# Mutating a nanobody against a halobacterial output domain protein

The target is an archaeal halobacterial output domain-containing protein: MSQHQDNELEKTPGYTTETELVRRYDRPVKVSDAVTSTVTEAIDQWSELSTSPPLWEFVDADKLDGLFKTKANDDSTFRPSVEFNFQGCRVVVLYGPSIRVIIDRYP

The starting nanobody, numbered sequentially along its chain, is: QVQLVESGGGLVQAGDSLRLSCAASGRLDDDDAIGWFRQALGKEREFVAVILIKGGVKYYTDSVKGRFTISRDNAKNTVYLQMNSLKPEDTAVYYCARSKEGFNPDFELESEYTYWGQGTQVTVSS

Folding the sequences together gives this model.
């Protein structure tokens, strides 16, 4: 078993509260696909959110995916995370053994 | 003229806060990014944070996550770096920089930035 195999740490689905929706995605998965899936669930859960305008008209999916292709080549120091606002919610992407997407309804 | 002007640096004590400003004289397009870098005495200049103009997407180096917040005032062509819970190791000259055209998402690389401010000194005493 190699130290590189961290995928067991992030197997379970996330959680949802009145104010937060958290989902975890095992790699390989595109960050943009993980964000799409999580935002879609938030739109279904919270009535003030809508599909219009589309998420990817607001945030550049290719640039988002590209942020996580950059490496420091030092595993102890490379911890990329990204945040943006969408329709009043704060969206945070944490990149690690799995991808975790957090949507905070009332940031 | 395409200029970036930093302000807001100073001498503070550990635990204090400061807000840096980066005022851009030129127009910022949706393809632009504004980054903050810092250089401590005797060290290489290092990436701190970046904001993508389209969507306000923000990215931070690990050592400042949870303490620093990058933001933009859409009306003023100004990007801010709010620095909370400052530590002596945050002591550096802080630079803002504007991305080049055809921007590669390697936002941590200085070579991806064309225009640089003059820098503002932040000194955090213990």
């Amino acid at each position: 078993m190699s130290q590189h195999q961290d995928n067991e740490l992030e197997k379970t689905p996330g959680y949802t509260t009145e104010t937060e929706l958290v989902r975890r995605y095992d790699r390989p998965v595109k960050v943009s696909d993980a964000v799409t899936s999580t935002v879609t669930e938030a739109i279904d859960q919270w009535s003030e959110l809508s599909t219009s305008p589309p998420l990817w008209e607001f945030v550049d999916a290719d640039k988002l995916d590209g942020l996580f292709k950059t490496k420091a080549n030092d595993d102890s120091t490379f911890r990329p995370s990204v945040e943006f606002n969408f329709q009043g919610c704060r969206v945070v992407v944490l990149y690690g053994p799995s991808i975790r997407v957090i949507i905070d309804r009332y940031p | 003229q395409v200029q970036l002007v930093e302000s807001g640096g100073g001498l503070v004590q550990a635990g204090d806060s400061l807000r840096l400003s980066c005022a851009a004289s030129g127009r910022l397009d949706d393809d632009d990014a504004i980054g903050w870098f810092r250089q401590a005495l005797g060290k290489e200049r290092e990436f701190v944070a970046v904001i993508l103009i389209k969507g306000g997407v923000k990215y931070y180096t690990d050592s400042v996550k949870g303490r620093f917040t990058i933001s933009r005032d859409n009306a003023k062509n100004t990007v801010y770096l709010q620095m909370n819970s400052l530590k002596p190791e945050d002591t550096a000259v802080y630079y803002c920089a504007r991305s080049k055209e055809g921007f590669n998402p390697d936002f941590e690389l200085e070579s991806e930035y064309t225009y640089w401010g003059q820098g503002t000194q932040v000194t955090v005493s213990s």

All structures and effects on binding described here are computer predictions, not measurements.

## 1. G56→S and K58→D

In CDR2, G56 grazes target E83 and F84, while K58 lies against E83 and shares a backbone hydrogen bond with it. How does mutating both compare with the starting design, our reference?

The mutant ranks far lower, with no reliable binding pose. Aspartate may repel target E83, though the serine could also contribute.

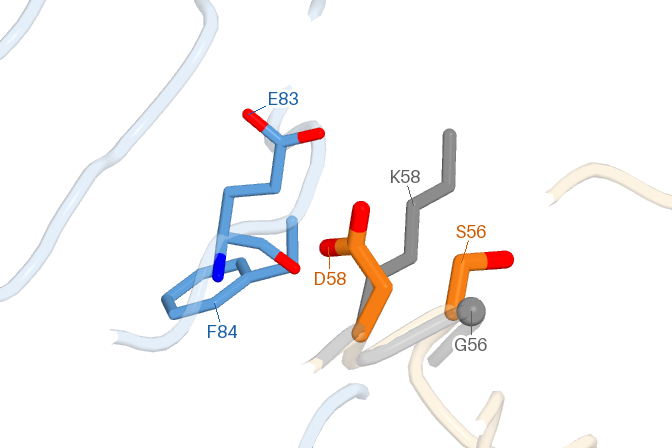
G56→S and K58→D overlaid on the reference pose near target E83 and F84, with old side chains gray, new ones orange and target residues blue. Only one of the repeated predictions is pictured each time, with dashes for its possible hydrogen bonds; the text counts only contacts that most of the models share.

## 2. D30→Y and D106→E

D30 in CDR1 makes no lasting contact, and D106 in CDR3 rests on target T70. What do a ring and a longer acid do?

They rank far lower, leaving the placement uncertain. Glutamate keeps the charge, so its extra length may fit poorly, but the tyrosine cannot be excluded.

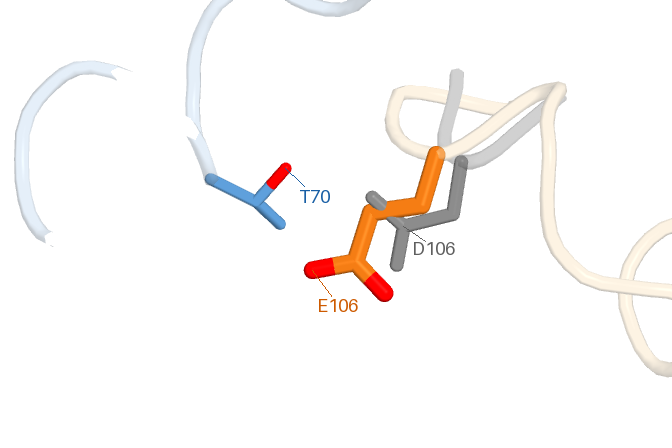
D106→E beside target T70.

## 3. G55→D and G56→P

G55 in CDR2 brushes target F58, V59, F84 and N85, and G56 brushes E83 and F84. What happens when both glycines go?

The design ranks far lower and has no dependable pose. Glycine allows unusual backbone angles, which these replacements, especially proline, may restrict.

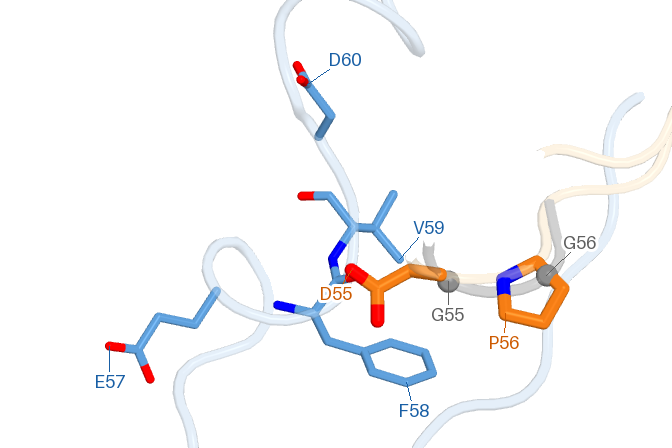
G55→D and G56→P overlaid on the reference pose near target E57, F58, V59 and D60.

## 4. G55→F and Y59→H

G55 skims the target, while Y59 in CDR2 lies along target P80, S81 and V82. How do the new rings fare?

Far lower is where they rank, without a clear docking position. Phenylalanine may crowd the loop, and histidine offers less hydrophobic surface than tyrosine.

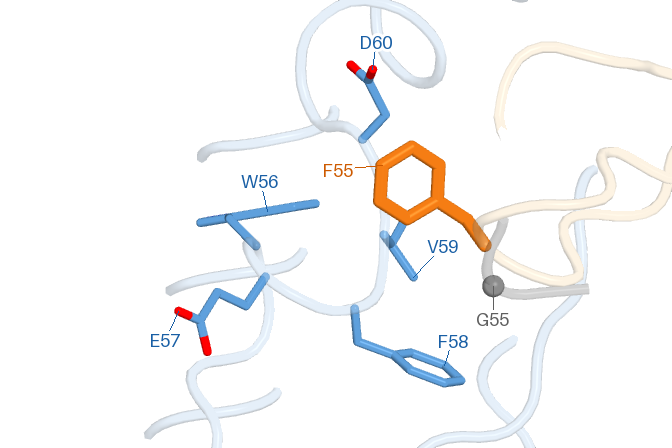
G55→F overlaid on the reference pose near target W56 through D60.

## 5. G56→L and D106→E

G56 lightly touches target E83 and F84, and D106 meets target T70. What follows from lengthening both?

This mutant ranks far lower, with an unresolved pose. Both mutants carrying E106 have dropped, which casts suspicion on it without isolating it.

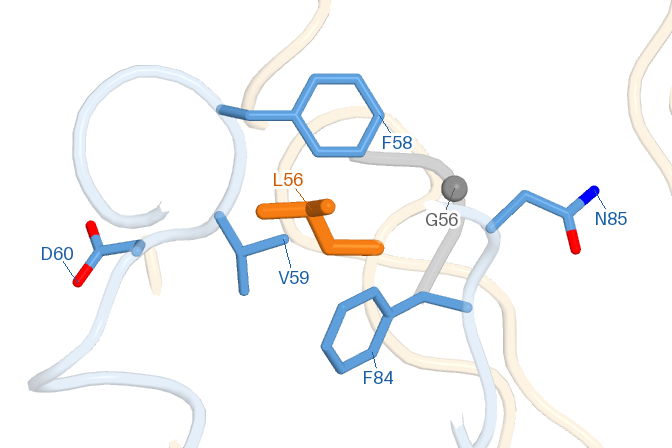
G56→L overlaid on the reference pose near target F58, V59, D60, F84 and N85.

## 6. K54→Y and F107→N

K54 in CDR2 leans on target F58, and F107 in CDR3 on target L67. What is the effect of moving the aromatic character between loops?

The result ranks far lower and cannot be placed reliably. Small, polar asparagine is probably a poor partner for leucine, although Y54 may also interfere.

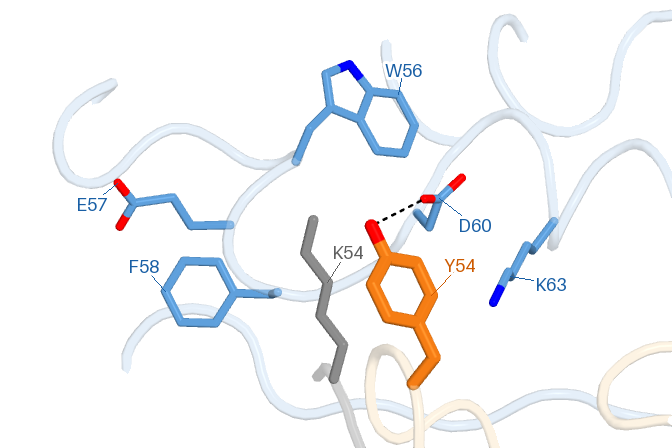
K54→Y near target W56, E57, F58, D60 and K63.

## 7. G55→L and Y59→S

G55 sits lightly by target F58 and V59, and Y59 covers target P80 through V82. How does enlarging one and shrinking the other turn out?

It ranks far lower, and the pose is doubtful. Serine cannot cover the same surface, and leucine may lack room.

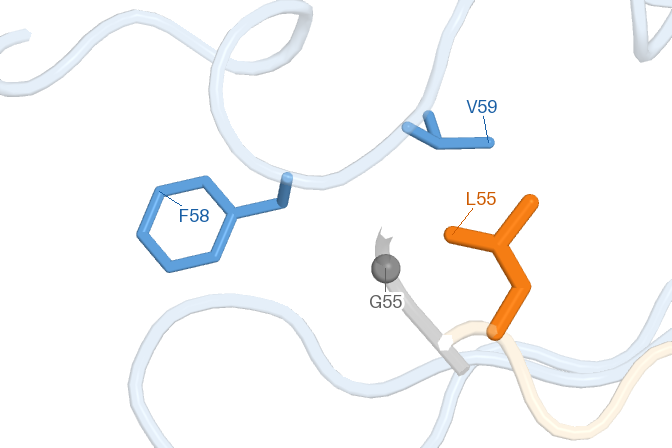
G55→L beside target F58 and V59.

## 8. D30→Q and D106→T

D30 has no regular partner, while D106 touches target T70. What does neutralizing both acids do?

The mutant ranks about level with the reference, which stays. Q30 remains unengaged, T106 only grazes target T70, and binder D31 comes near the like-charged target D60. Neither removed charge appears essential here.

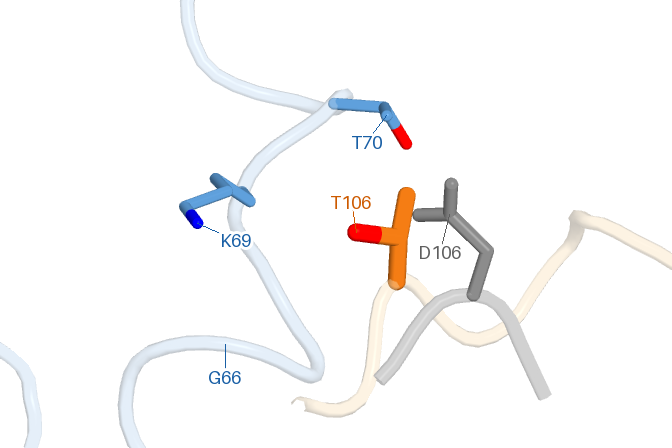
D106→T near target G66, K69 and T70.

## 9. D30→G and D31→W

Next to the unengaged D30, D31 forms a salt bridge with target K63. Where does this CDR1 mutant land?

It ranks lower, with no trustworthy pose. Tryptophan cannot form the salt bridge, a plausible cost, and glycine may loosen the loop.

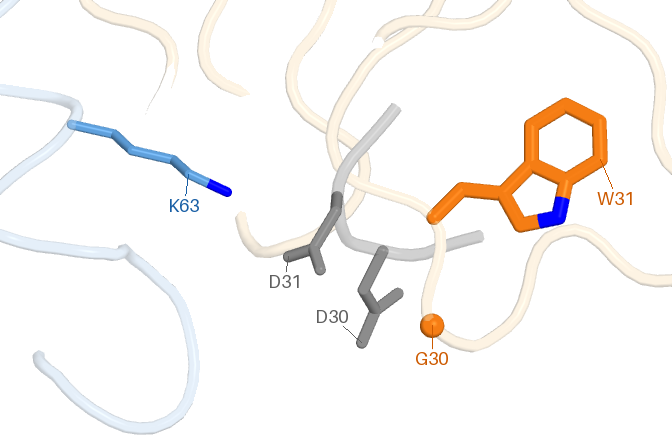
D30→G and D31→W near target K63.

## 10. K58→T and F107→E

K58 pairs with target E83 through its backbone and lies against it, while F107 contacts target L67. How do threonine and glutamate compare?

They rank far lower, and docking is ambiguous. As with N107, a polar group beside leucine may be unfavorable, though T58 is not tested alone.

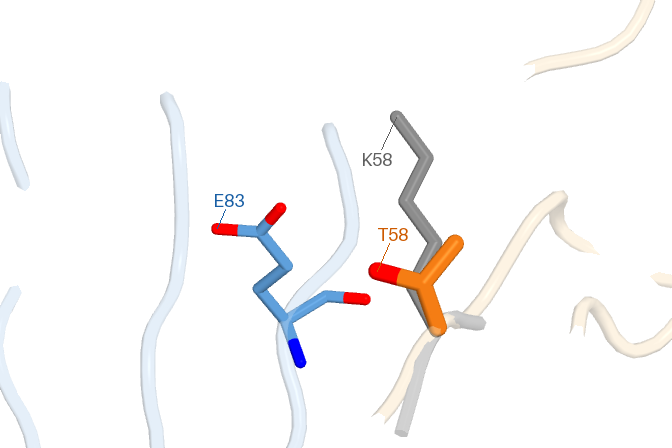
K58→T overlaid on the reference pose beside target E83.

## 11. G55→T and G56→L

Both glycines make only glancing contacts around target F58 and F84. What comes of two branched side chains here?

The pair ranks far lower, with no settled pose. Every G55 replacement so far accompanies a large drop, suggesting tight space or backbone constraints.

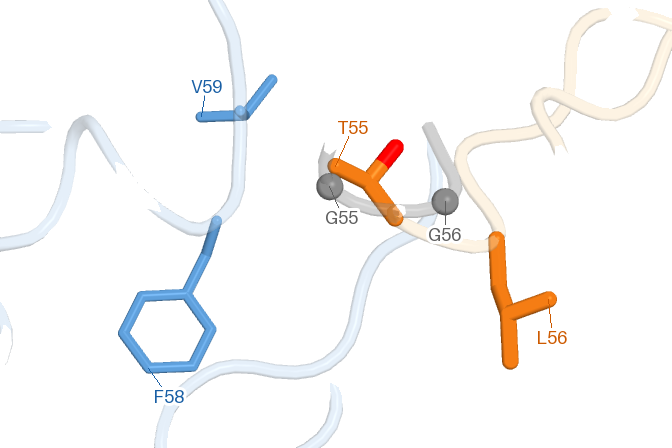
G55→T and G56→L near target F58 and V59.

## 12. S99→N and E108→M

Neither S99 nor E108, both in CDR3, consistently touches the target. What does mutating them do?

The mutant ranks far higher and becomes the reference. M108 settles against target T70 and F78, while N99 stays out of contact. Binder L52 now meets target L67, and binder Y59 touches target F68 and hydrogen-bonds to the L67 backbone. Binder P105 loses target G66.

Flexible, hydrophobic methionine plausibly suits F78 better than glutamate does, but N99 could help by shaping the loop.

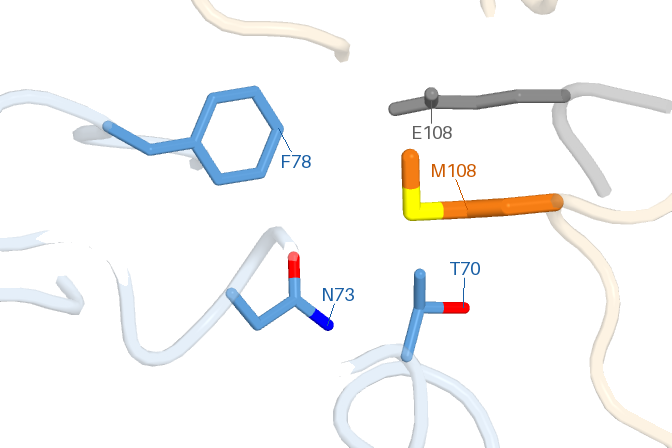
E108→M near target T70, N73 and F78.

## 13. V57→I and E110→Y

V57 in CDR2 nestles against target V59 and F84, whereas E110 in CDR3 has no stable partner. How does the new reference respond to these mutations?

It ranks far lower once mutated, and its pose becomes uncertain. Isoleucine adds just one carbon, and the earlier contacts do not explain the drop.

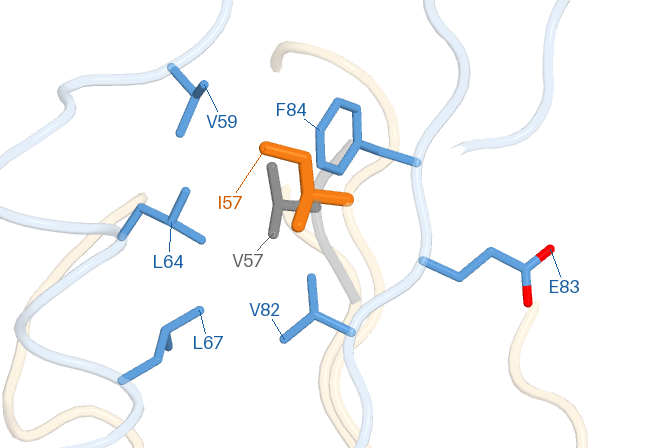
V57→I among target V59, L64, L67, V82, E83 and F84.

## 14. G56→D and E112→G

G56 grazes target E83 and F84, and E112 in CDR3 makes no persistent contact. What happens when glycine and an acid trade places?

The mutant ranks far lower, lacking a credible pose. G112 might destabilize CDR3, but the contacts leave the cause open.

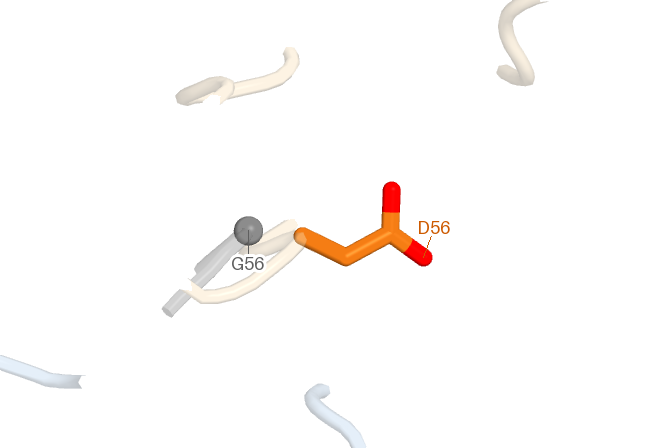
G56→D, with no target residue close enough to be drawn.

## 15. V57→I and K58→L

V57 touches target V59 and F84, and K58 runs alongside target E83. How does a more hydrophobic CDR2 fare?

This version ranks far lower and finds no convincing placement. Leucine can still make backbone hydrogen bonds, so the reason is unclear.

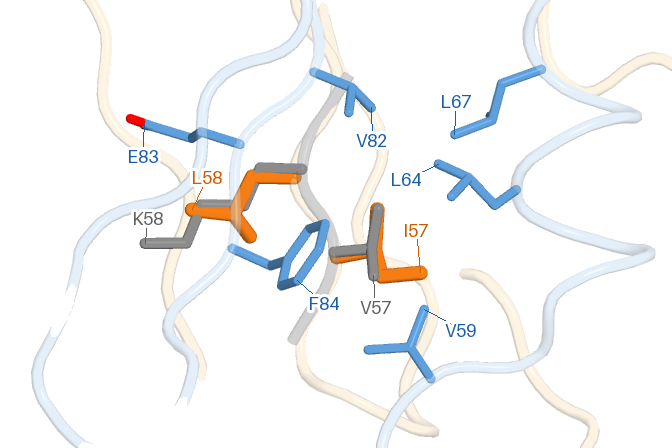
V57→I and K58→L near target V59, L64, L67, V82, E83 and F84.

## 16. G55→F and D106→V

In this reference, G55 shares a backbone hydrogen bond with target F58, while D106 touches target K69 and T70 and hydrogen-bonds to T70. What do two hydrophobic replacements bring?

They rank far lower, with the binding geometry in doubt. Phenylalanine may disturb the close backbone approach, and valine's side chain cannot hydrogen-bond.

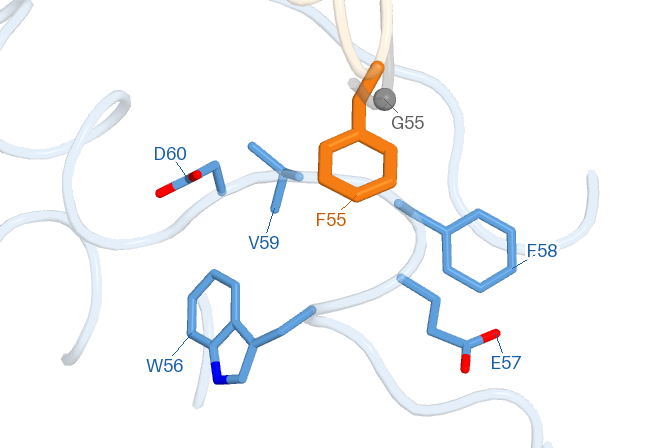
G55→F near target W56 through D60.

## 17. G56→D and K58→L

G56 skims target E83 and F84, and K58 holds E83 by contact and a backbone hydrogen bond. Where does this pairing rank?

It ranks higher, and both mutations join the reference. D56 still only brushes the target, and L58 keeps both interactions with E83, so the contacts do not explain the gain. Each mutation earlier appeared in a far lower mutant, suggesting that its effect depends on its partner.

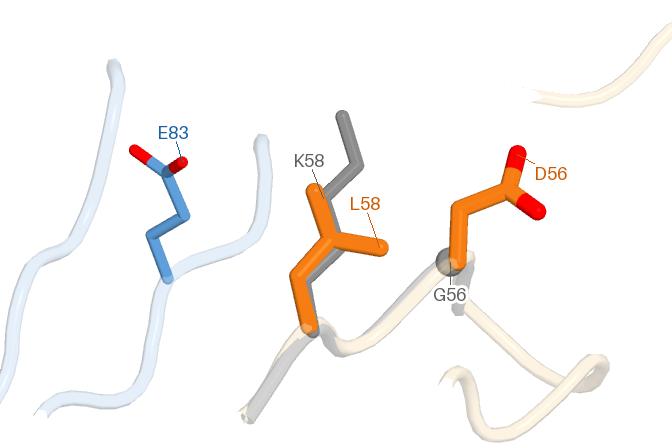
G56→D and K58→L beside target E83.

## 18. V57→I and Y113→G

V57 rests on target V59 and F84, while Y113 in CDR3 has no sustained contact. What is the outcome of mutating both?

The mutant ranks higher and takes over as the reference. I57 keeps target V59 but not F84, and G113 stays unengaged. Binder K65 gains target S81, and binder F103 gains target K63 and G66. Binder D31 and L52 lose their contacts with target K63, and binder K54 leaves target F58.

The interface seems to shift, perhaps because G113 lets CDR3 relax. I57 and L58 now coexist, unlike in mutant 15, so the surrounding sequence appears to matter.

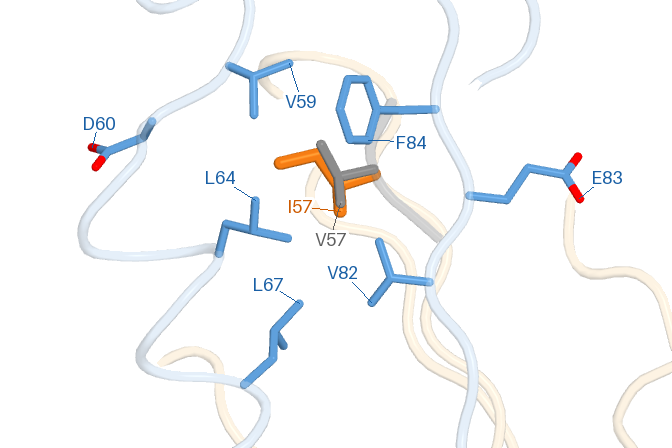
V57→I among target V59, D60, L64, L67, V82, E83 and F84.

## The resulting design

The best design carries G56→D, V57→I, K58→L, S99→N, E108→M and Y113→G, and ranks far higher than the start, with a confidently predicted interface.

Its sequence is: QVQLVESGGGLVQAGDSLRLSCAASGRLDDDDAIGWFRQALGKEREFVAVILIKGDILYYTDSVKGRFTISRDNAKNTVYLQMNSLKPEDTAVYYCARNKEGFNPDFMLESEGTYWGQGTQVTVSS

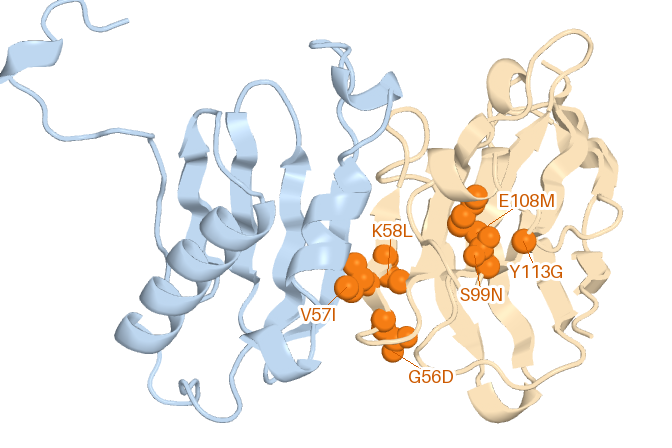
The final complex, with the target pale blue, the binder pale orange and mutated side chains as orange spheres.

## What this target wants

The predictions favor backbone pairing with the target's strand, from binder L58 to target E83 and binder Y60 to target S81. They also favor hydrophobic cover: binder L52, Y59 and F103 converge on target L67, and binder I57 meets target V59. Tyrosine suits binder position 59, reaching target F68, P80 and V82 while hydrogen-bonding to N73 and the L67 backbone.

Polar side chains secure the edges. Framework D62 and K65 hydrogen-bond to the backbone of target R79. In CDR3, N104 bonds to the backbone of target G66 and K69, D106 bonds to that of K71, and E110 forms a salt bridge with K71. Binder M108 accompanies the large gain, though it is not among the final contacts.

The predictions disfavor replacing binder G55, shrinking Y59, making F107 polar or lengthening D106. Every mutation is tested in a pair, however, and binder positions 56 to 58 show that the same mutation can rank very differently in different company.